# Side-chain changes in a minibinder against a UbiC transcription regulator-associated protein

Target, a UbiC transcription regulator-associated protein from Bacilli (possibly a single domain): MLNSSFWDKEDSKFRLNNYNGLSQDFKNDDRKLTSQIIQFAVEFPEAEIAERLQVEVTAPVYKIIRLRLLDEKPYVLEHTYMPCDLVPGLDESILLQSIYAYLWDELNLKFAGSYRHITAEKPDEYDQNYLACQETDPILQVEQVVYLETGRPIEYSRSRNRFDTRGYSLLDVKNI

Starting minibinder, 79 residues: MLTEAEAAERAAELAETLLNSGSLDPDELAFEPIGDDDEWSGEIDILDDDDNPTDEYVVIAAYRDGDLYDVESATIRRR

Predicted starting complex, target first:
């Protein structure tokens, strides 16, 4: 059994099973999370996105880029794709509040888990511009696919994290 | 790939995914180049129940080759 979560440098706590959405993680935090929508579009997906979401290239997907800010400072840059047929009614109000609260409370969706692939990367111009990082700073990228309990992927995302705000932790429990 | 009229209909169908309310008239869509030879876009007003433009509209991005279009994306913008 694997448990994993982002580690917040300022909080210094490990948080397991971190696919609850960032808004939920900070619900009771005294730091204020806000969002800036950089892009919200529907598109016919490129082949790689279609493969990750297990949809046909003719099936529309949302393309969402959000900058998340904590106490008005850049925190994470999220690139998110979701199949439109699984997330009816998505709009900017939901993007500014919480996508995952919408999925749970309005759409009553149930989740099975996620897949994550973690890499260290150099910042691109998007990262330098929106995350206010230097060209020489490392970026922690987490690619993620989130699955419904039906087995369908509902999210493919890439989070771009500054080296000095977040890390990633894994607890590997030897018991099976 | 599609003729301009077919692409306008497809673009309106794609954009309707983003609408909470209102309607689109694909006949309003006229593609114009936005930079490189192959990158084109068009705009469609979002209309209210009386067919008046609202404060929102849709921007359609498309790829063009010859006289044919491939619709790529739709985005809502506010005036």
């Amino acid at each position: 059994m694997l448990n994993s979560s982002f580690w917040d440098k300022e909080d210094s706590k490990f948080r397991l099973n971190n696919y609850n959405g960032l808004s939920q993680d900070f619900k009771n935090d005294d730091r204020k999370l806000t969002s800036q929508i950089i892009q919200f579009a529907v598109e016919f997906p490129e082949a790689e996105i279609a493969e990750r979401l297990q949809v046909e290239v003719t099936a529309p997907v949302y393309k969402i880029i959000r900058l998340r800010l904590l106490d008005e400072k850049p925190y994470v840059l999220e690139h998110t794709y979701m199949p439109c047929d699984l997330v009816p009614g998505l709009d900017e109000s939901i993007l500014l509040q919480s996508i995952y609260a919408y999925l749970w409370d309005e759409l009553n969706l149930k989740f099975a888990g996620s897949y994550r692939h973690i890499t260290a990367e150099k910042p691109d111009e998007y990262d330098q511009n929106y995350l206010a990082c230097q060209e020489t700073d490392p970026i922690l990228q987490v690619e993620q696919v989130v699955y419904l309990e039906t087995g369908r992927p509902i999210e493919y995302s890439r989070s771009r994290n500054r080296f000095d705000t977040r890390g990633y932790s894994l607890l590997d429990v030897k018991n099976i | 790939m599609l003729t301009e009229a077919e692409a306008a209909e497809r673009a309106a169908e794609l954009a309707e995914t983003l609408l909470n309310s209102g309607s689109l008239d694909p006949d309003e869509l006229a593609f114009e180049p936005i930079g490189d030879d192959d990158e084109w876009s068009g705009e469609i007003d979002i209309l209210d129940d009386d067919d008046n433009p609202t404060d929102e509209y849709v921007v359609i991005a498309a790829y063009r080759d010859g006289d044919l279009y491939d619709v790529e994306s739709a985005t809502i913008r506010r005036r």

The site on the target comprised a strand running from Gln39 to Glu43, the loop residue Phe44, and nearby Pro60, Tyr62, Cys84, Leu90, Asp91 and Glu92. The starting binder laid its first helix over this surface and paired its third strand with the target's backbone at Val42 and Phe44.

All structures and binding effects described here were computational predictions, not experimental measurements. Each candidate was made from, and compared with, the best design up to that point, termed the parent.

## 1. L14Y

When binding was assessed for L14Y, the candidate was predicted to bind far less strongly than the parent. Leu14, in the binder's first helix, had rested against the target's Val42, Glu43, Phe44 and Pro60. With tyrosine there, no reliable complex emerged. This largely nonpolar patch probably could not accommodate a larger ring with a polar tip.

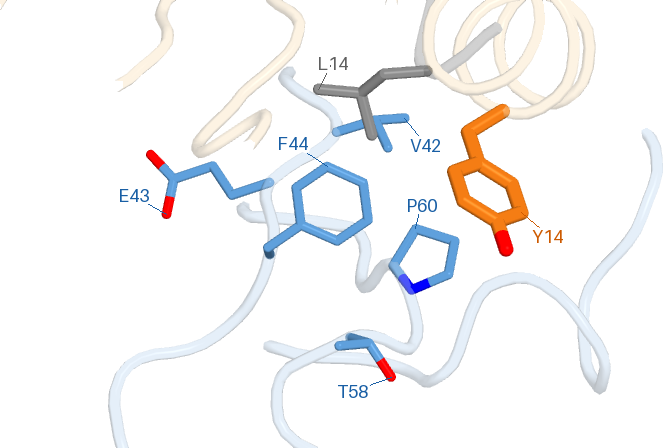
L14Y beside target Val42, Glu43, Phe44, Thr58 and Pro60, with the old side chain gray, the new one orange and target residues blue. Each close-up shows one of several predicted models, with close polar atoms joined by dashes; only those that persist from model to model count as bonds in the text.

## 2. R10E

R10E behaved in the model as a binder equivalent to the parent and was not retained. Glutamate lay against the target's Phe44, as arginine had from the same helical position. Binder Val71 also reached Phe44, while Leu14 lost touch with target Glu43. Tolerance of a reversed charge suggested that the side chain's carbon stem mattered more than its tip.

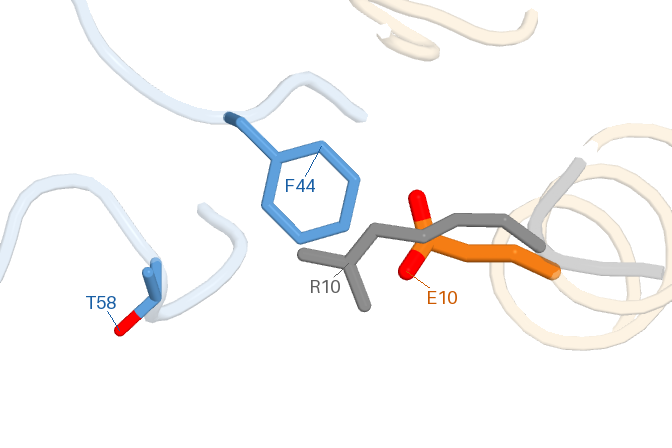
R10E with target Phe44 and Thr58.

## 3. E72K

The takeaway for E72K was that predicted binding improved, and this candidate became the parent. Position 72, in the binder's third strand, kept its backbone hydrogen bond to the target's Phe44, and the lysine added a salt bridge to target Glu46. Replacing an acid with a base near that glutamate plausibly explained the gain. Binder Thr75 also acquired a hydrogen bond to the backbone of target Phe40 and a contact with Ala41, although binder Asn20 lost its hydrogen bond to Asp91.

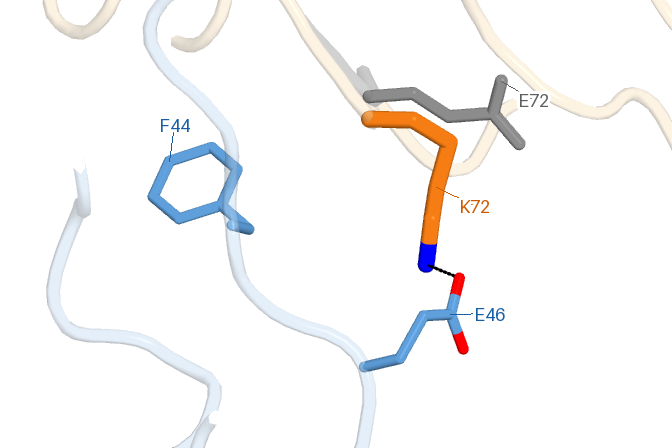
E72K with target Phe44 and Glu46.

## 4. R10Y and A74Q

Assessed together, R10Y and A74Q gave much weaker predicted binding than the parent. Binder Arg10 had contacted the target's Phe44, and Ala74 had paired with Val42 through its backbone; the candidate had no dependable bound arrangement. A rigid ring on the helix or a longer side chain on the strand might have crowded the interface, but the two effects could not be separated.

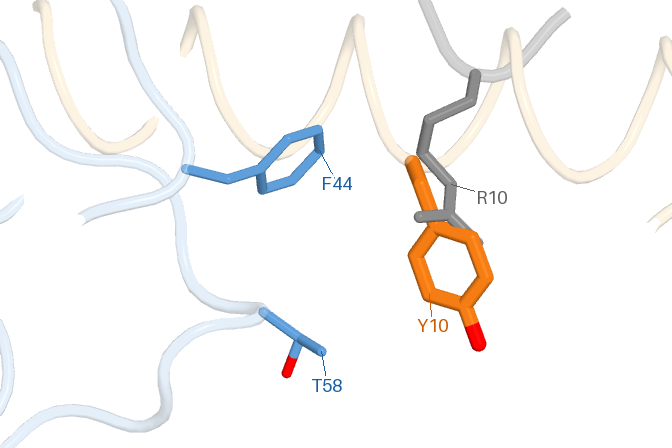
R10Y with target Phe44 and Thr58, the candidate superimposed on the parent's pose.

## 5. I76V

I76V behaved computationally much like the parent, which was kept. Neither isoleucine nor valine at this position in the binder's third strand made a persistent contact with the target, so removing a methyl group apparently cost nothing.

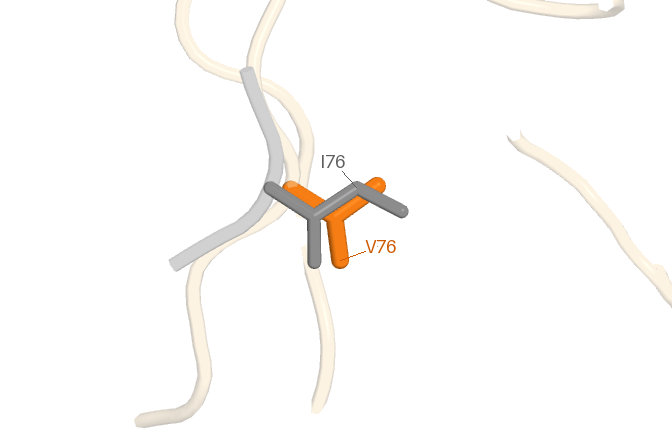
I76V, with no target residue near enough to be drawn.

## 6. T17Y and I60V

For T17Y with I60V, predicted binding improved, and both changes were carried forward. Thr17, in the binder's helix, had touched the target's Val42, Tyr62 and Cys84. Tyrosine exchanged Val42 for Pro60, kept the other two and added a hydrogen bond to Tyr62 involving the backbone. Binder Leu18 also gained a contact with target Ala41.

Aromatic rings pack well against proline and other rings, and binder position 60, in the second strand, had no lasting target contact before or after. Tyr17 was therefore the likelier contributor, though it was not tested alone.

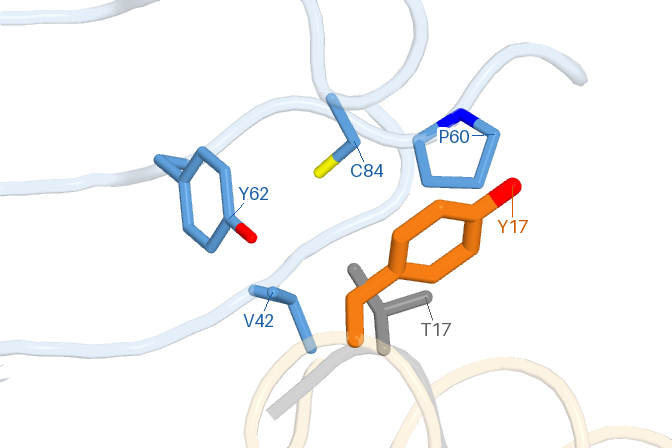
T17Y among target Val42, Pro60, Tyr62 and Cys84.

## 7. Y17M and V71P

Assessment of Y17M with V71P predicted far weaker binding than the parent's. No convincing complex was obtained. Methionine removed the ring that had met the target's Pro60, Tyr62 and Cys84, while proline replaced a binder valine that had touched Phe44. Proline lacks a backbone amide hydrogen and could have distorted the strand just before it paired with the target. Either change might have been responsible.

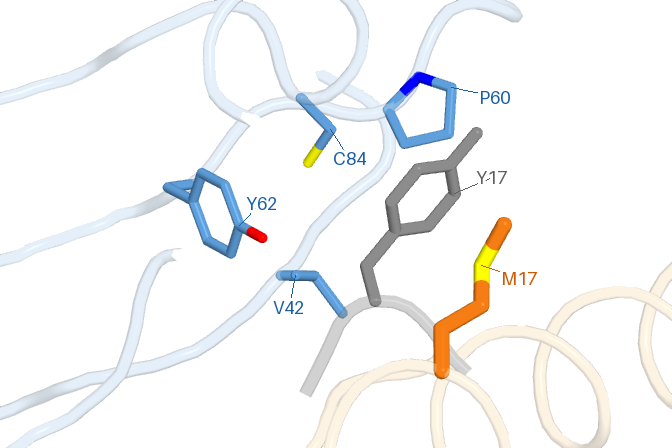
Y17M with target Val42, Pro60, Tyr62 and Cys84, the candidate overlaid on the parent's pose.

## 8. R10H and L14K

The candidate carrying R10H and L14K behaved as a severely compromised binder in the predictions. Both binder positions had contacted the target's Phe44, and the model could no longer place the binder with confidence. Lysine brought a charge to the patch around target Val42 and Pro60. Given the result for L14Y, losing Leu14 was a plausible cause, although a contribution from histidine could not be excluded.

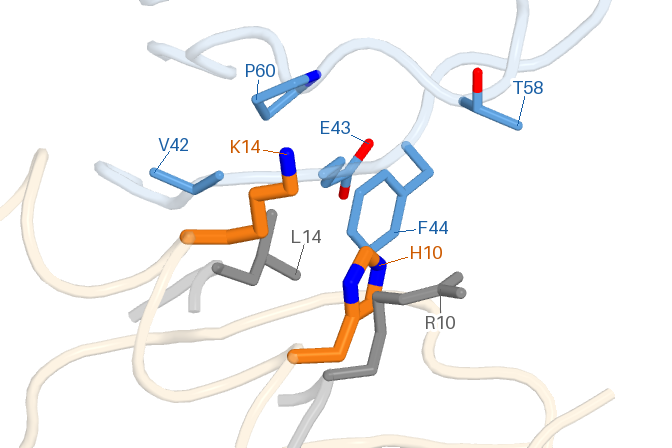
L14K and R10H with target Val42, Glu43, Phe44, Thr58 and Pro60.

## 9. L14R

With L14R, predicted binding deteriorated sharply. The leucine's packing against the target's Val42, Glu43, Phe44 and Pro60 gave way to an uncertain pose, even though Glu43 offered arginine a potential partner. Tyrosine, lysine and arginine are all longer and more polar than leucine, which suggested that this position required a compact hydrophobic side chain.

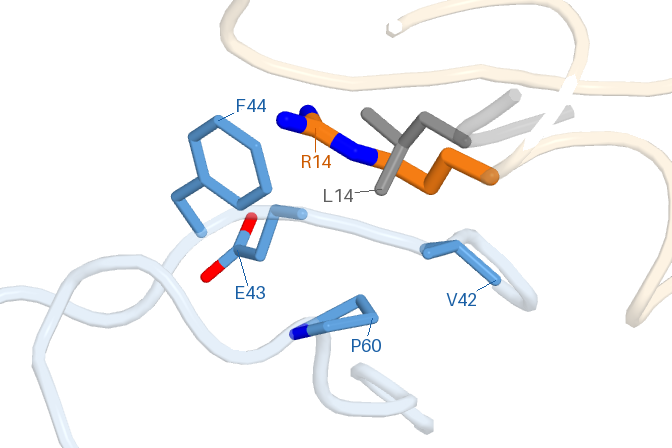
L14R with target Val42, Glu43, Phe44 and Pro60.

## 10. R10K

On assessment, R10K was expected to bind about as strongly as the parent, and arginine was retained. Lysine preserved the contact with the target's Phe44. Like arginine and glutamate, it offered a flexible stem that could presumably lie against the ring while its charge stayed in solvent.

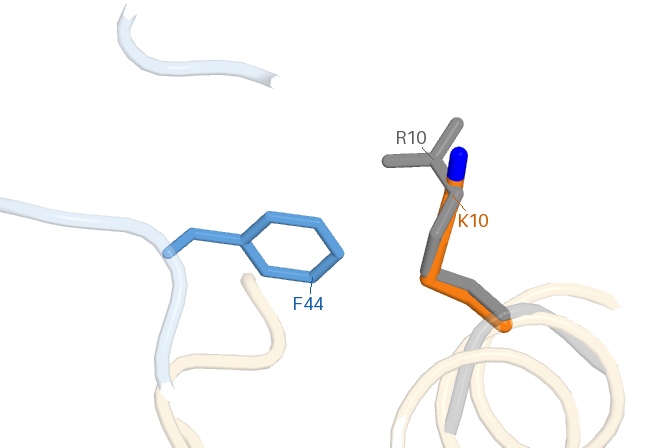
R10K with target Phe44.

## 11. K72H

K72H behaved as a compromised binder in the model. The backbone hydrogen bond to the target's Phe44 survived; binder Tyr17 gained a contact with Val42, and Leu14 lost one with Glu43. Histidine is shorter than lysine and mostly neutral, so it may have complemented target Glu46 less well. However, the lysine's salt bridge was no longer evident in this parent, and the contacts alone did not explain the decline.

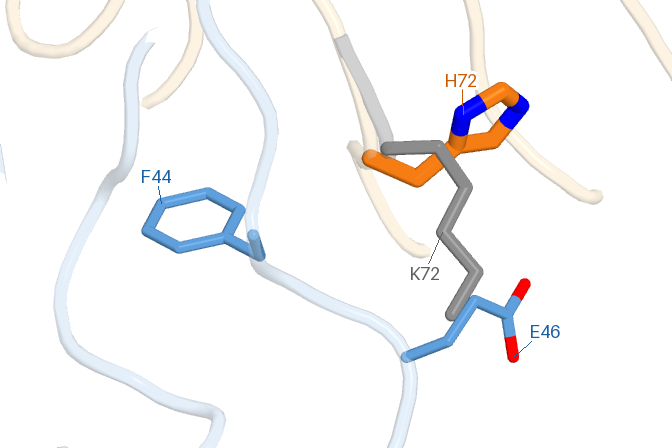
K72H with target Phe44 and Glu46.

## 12. L18E

The result for L18E was a steep fall in predicted binding. Like the leucine in the binder's helix, glutamate touched the target's Phe40, Ala41 and Val42, and it added a hydrogen bond to the Val42 backbone. Binder Tyr17 shifted its packing from Tyr62 to Val42, and Thr75 lost its hydrogen bond to Phe40. The new bond probably could not repay the cost of burying a carboxylate among nonpolar residues.

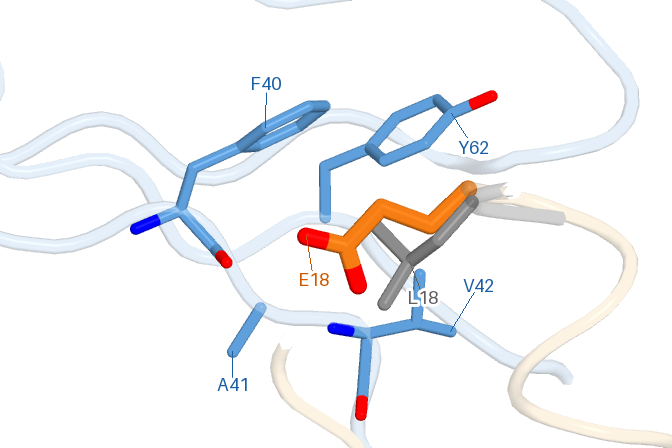
L18E with target Phe40, Ala41, Val42 and Tyr62.

## 13. I76L

When I76L was assessed, it was predicted to bind more strongly than the parent, which it replaced. Whereas isoleucine had made no stable contact, leucine packed against the target's Phe40 and Glu92 and formed a backbone hydrogen bond with Phe40, extending the strand pairing. Leucine branches farther from the backbone than isoleucine or valine, which may have allowed this fit. The gain came despite binder Glu56 approaching the like-charged Glu92, and despite the loss of Thr75's hydrogen bond to Phe40 and Leu14's contact with Glu43.

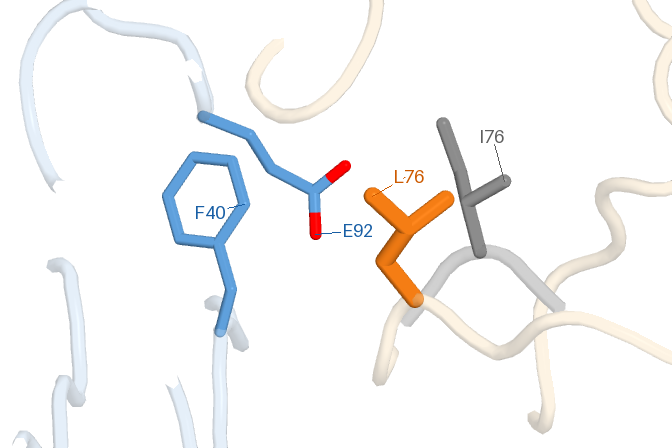
I76L with target Phe40 and Glu92.

## 14. A74V and L76K

The combination of A74V and L76K behaved as a poorer predicted binder than the parent. Both strand positions kept their backbone hydrogen bonds, to the target's Val42 and Phe40 respectively. Lys76 formed a salt bridge with target Glu92 but no longer packed against Phe40, and binder Arg78 lost its own bridge to Glu92. In the helix, Tyr17 gained a contact with target Val42 and Leu18 one with Tyr62. The candidate seemed to have traded one ion pair for another while giving up a hydrophobic contact, although the bulkier Val74 may also have mattered.

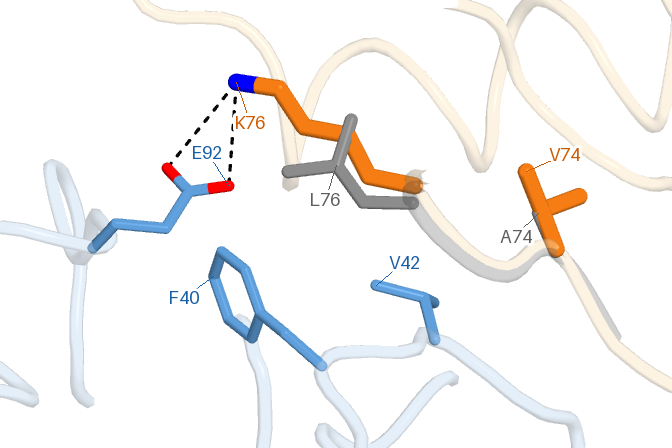
L76K and A74V with target Phe40, Val42 and Glu92.

## 15. N20H and L76N

For N20H with L76N, predicted binding deteriorated greatly. Asn20, in a binder loop, had regained its hydrogen bond to the target's Asp91 in this parent; histidine touched Asp91 without forming that bond. The short, polar Asn76 kept none of leucine's contacts with Phe40 and Glu92. Binder Thr75 also left target Ala41, while Tyr17 gained Val42. The interface appeared to loosen in two places, and neither change could be blamed alone.

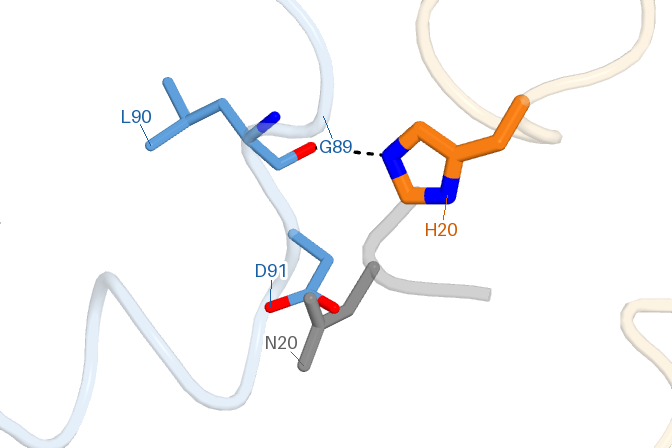
N20H with target Gly89, Leu90 and Asp91, the parent binder superimposed on the new pose.

## The resulting design and its interface

The best design was candidate 13, which carried T17Y, I60V, E72K and I76L. It was predicted to bind far better than the starting minibinder, with a confidently modelled interface.

Final sequence: MLTEAEAAERAAELAEYLLNSGSLDPDELAFEPIGDDDEWSGEIDILDDDDNPTDEYVVVAAYRDGDLYDVKSATLRRR

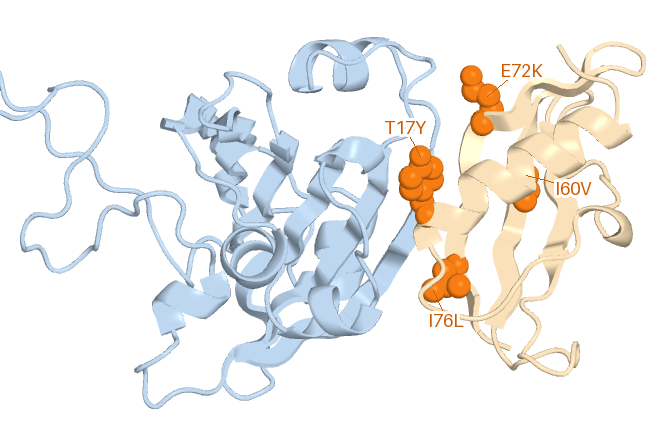
The whole final complex, with the target pale blue, the binder pale orange and side chains that differ from the start as orange spheres.

The predictions favored a binder that paired a strand with the target's edge and covered the adjacent nonpolar surface with a helix. On the helix, they favored leucine at 14 against target Val42, Phe44 and Pro60, and leucine at 18 against Phe40, Ala41 and Val42. Tyrosine at 17 appeared to suit Pro60, Tyr62 and Cys84, though it was only ever changed alongside another residue. Position 10 accepted flexible side chains of either charge.

On the strand, binder positions 72, 74 and 76 bonded to the backbone of target Phe44, Val42 and Phe40. Lysine was preferred at 72, near Glu46, and leucine at 76, against Phe40; alanine remained at 74. Binder Asn20 and Arg78 supplied polar partners for the target's Asp91 and Glu92.

The predictions most clearly disfavored a large polar or charged residue at 14 and an acid at 18. On evidence from paired changes only, they also argued against proline at 71, larger residues at 74 and polar replacements for Leu76. A new hydrogen bond or salt bridge did not rescue candidates that gave up a well-placed leucine.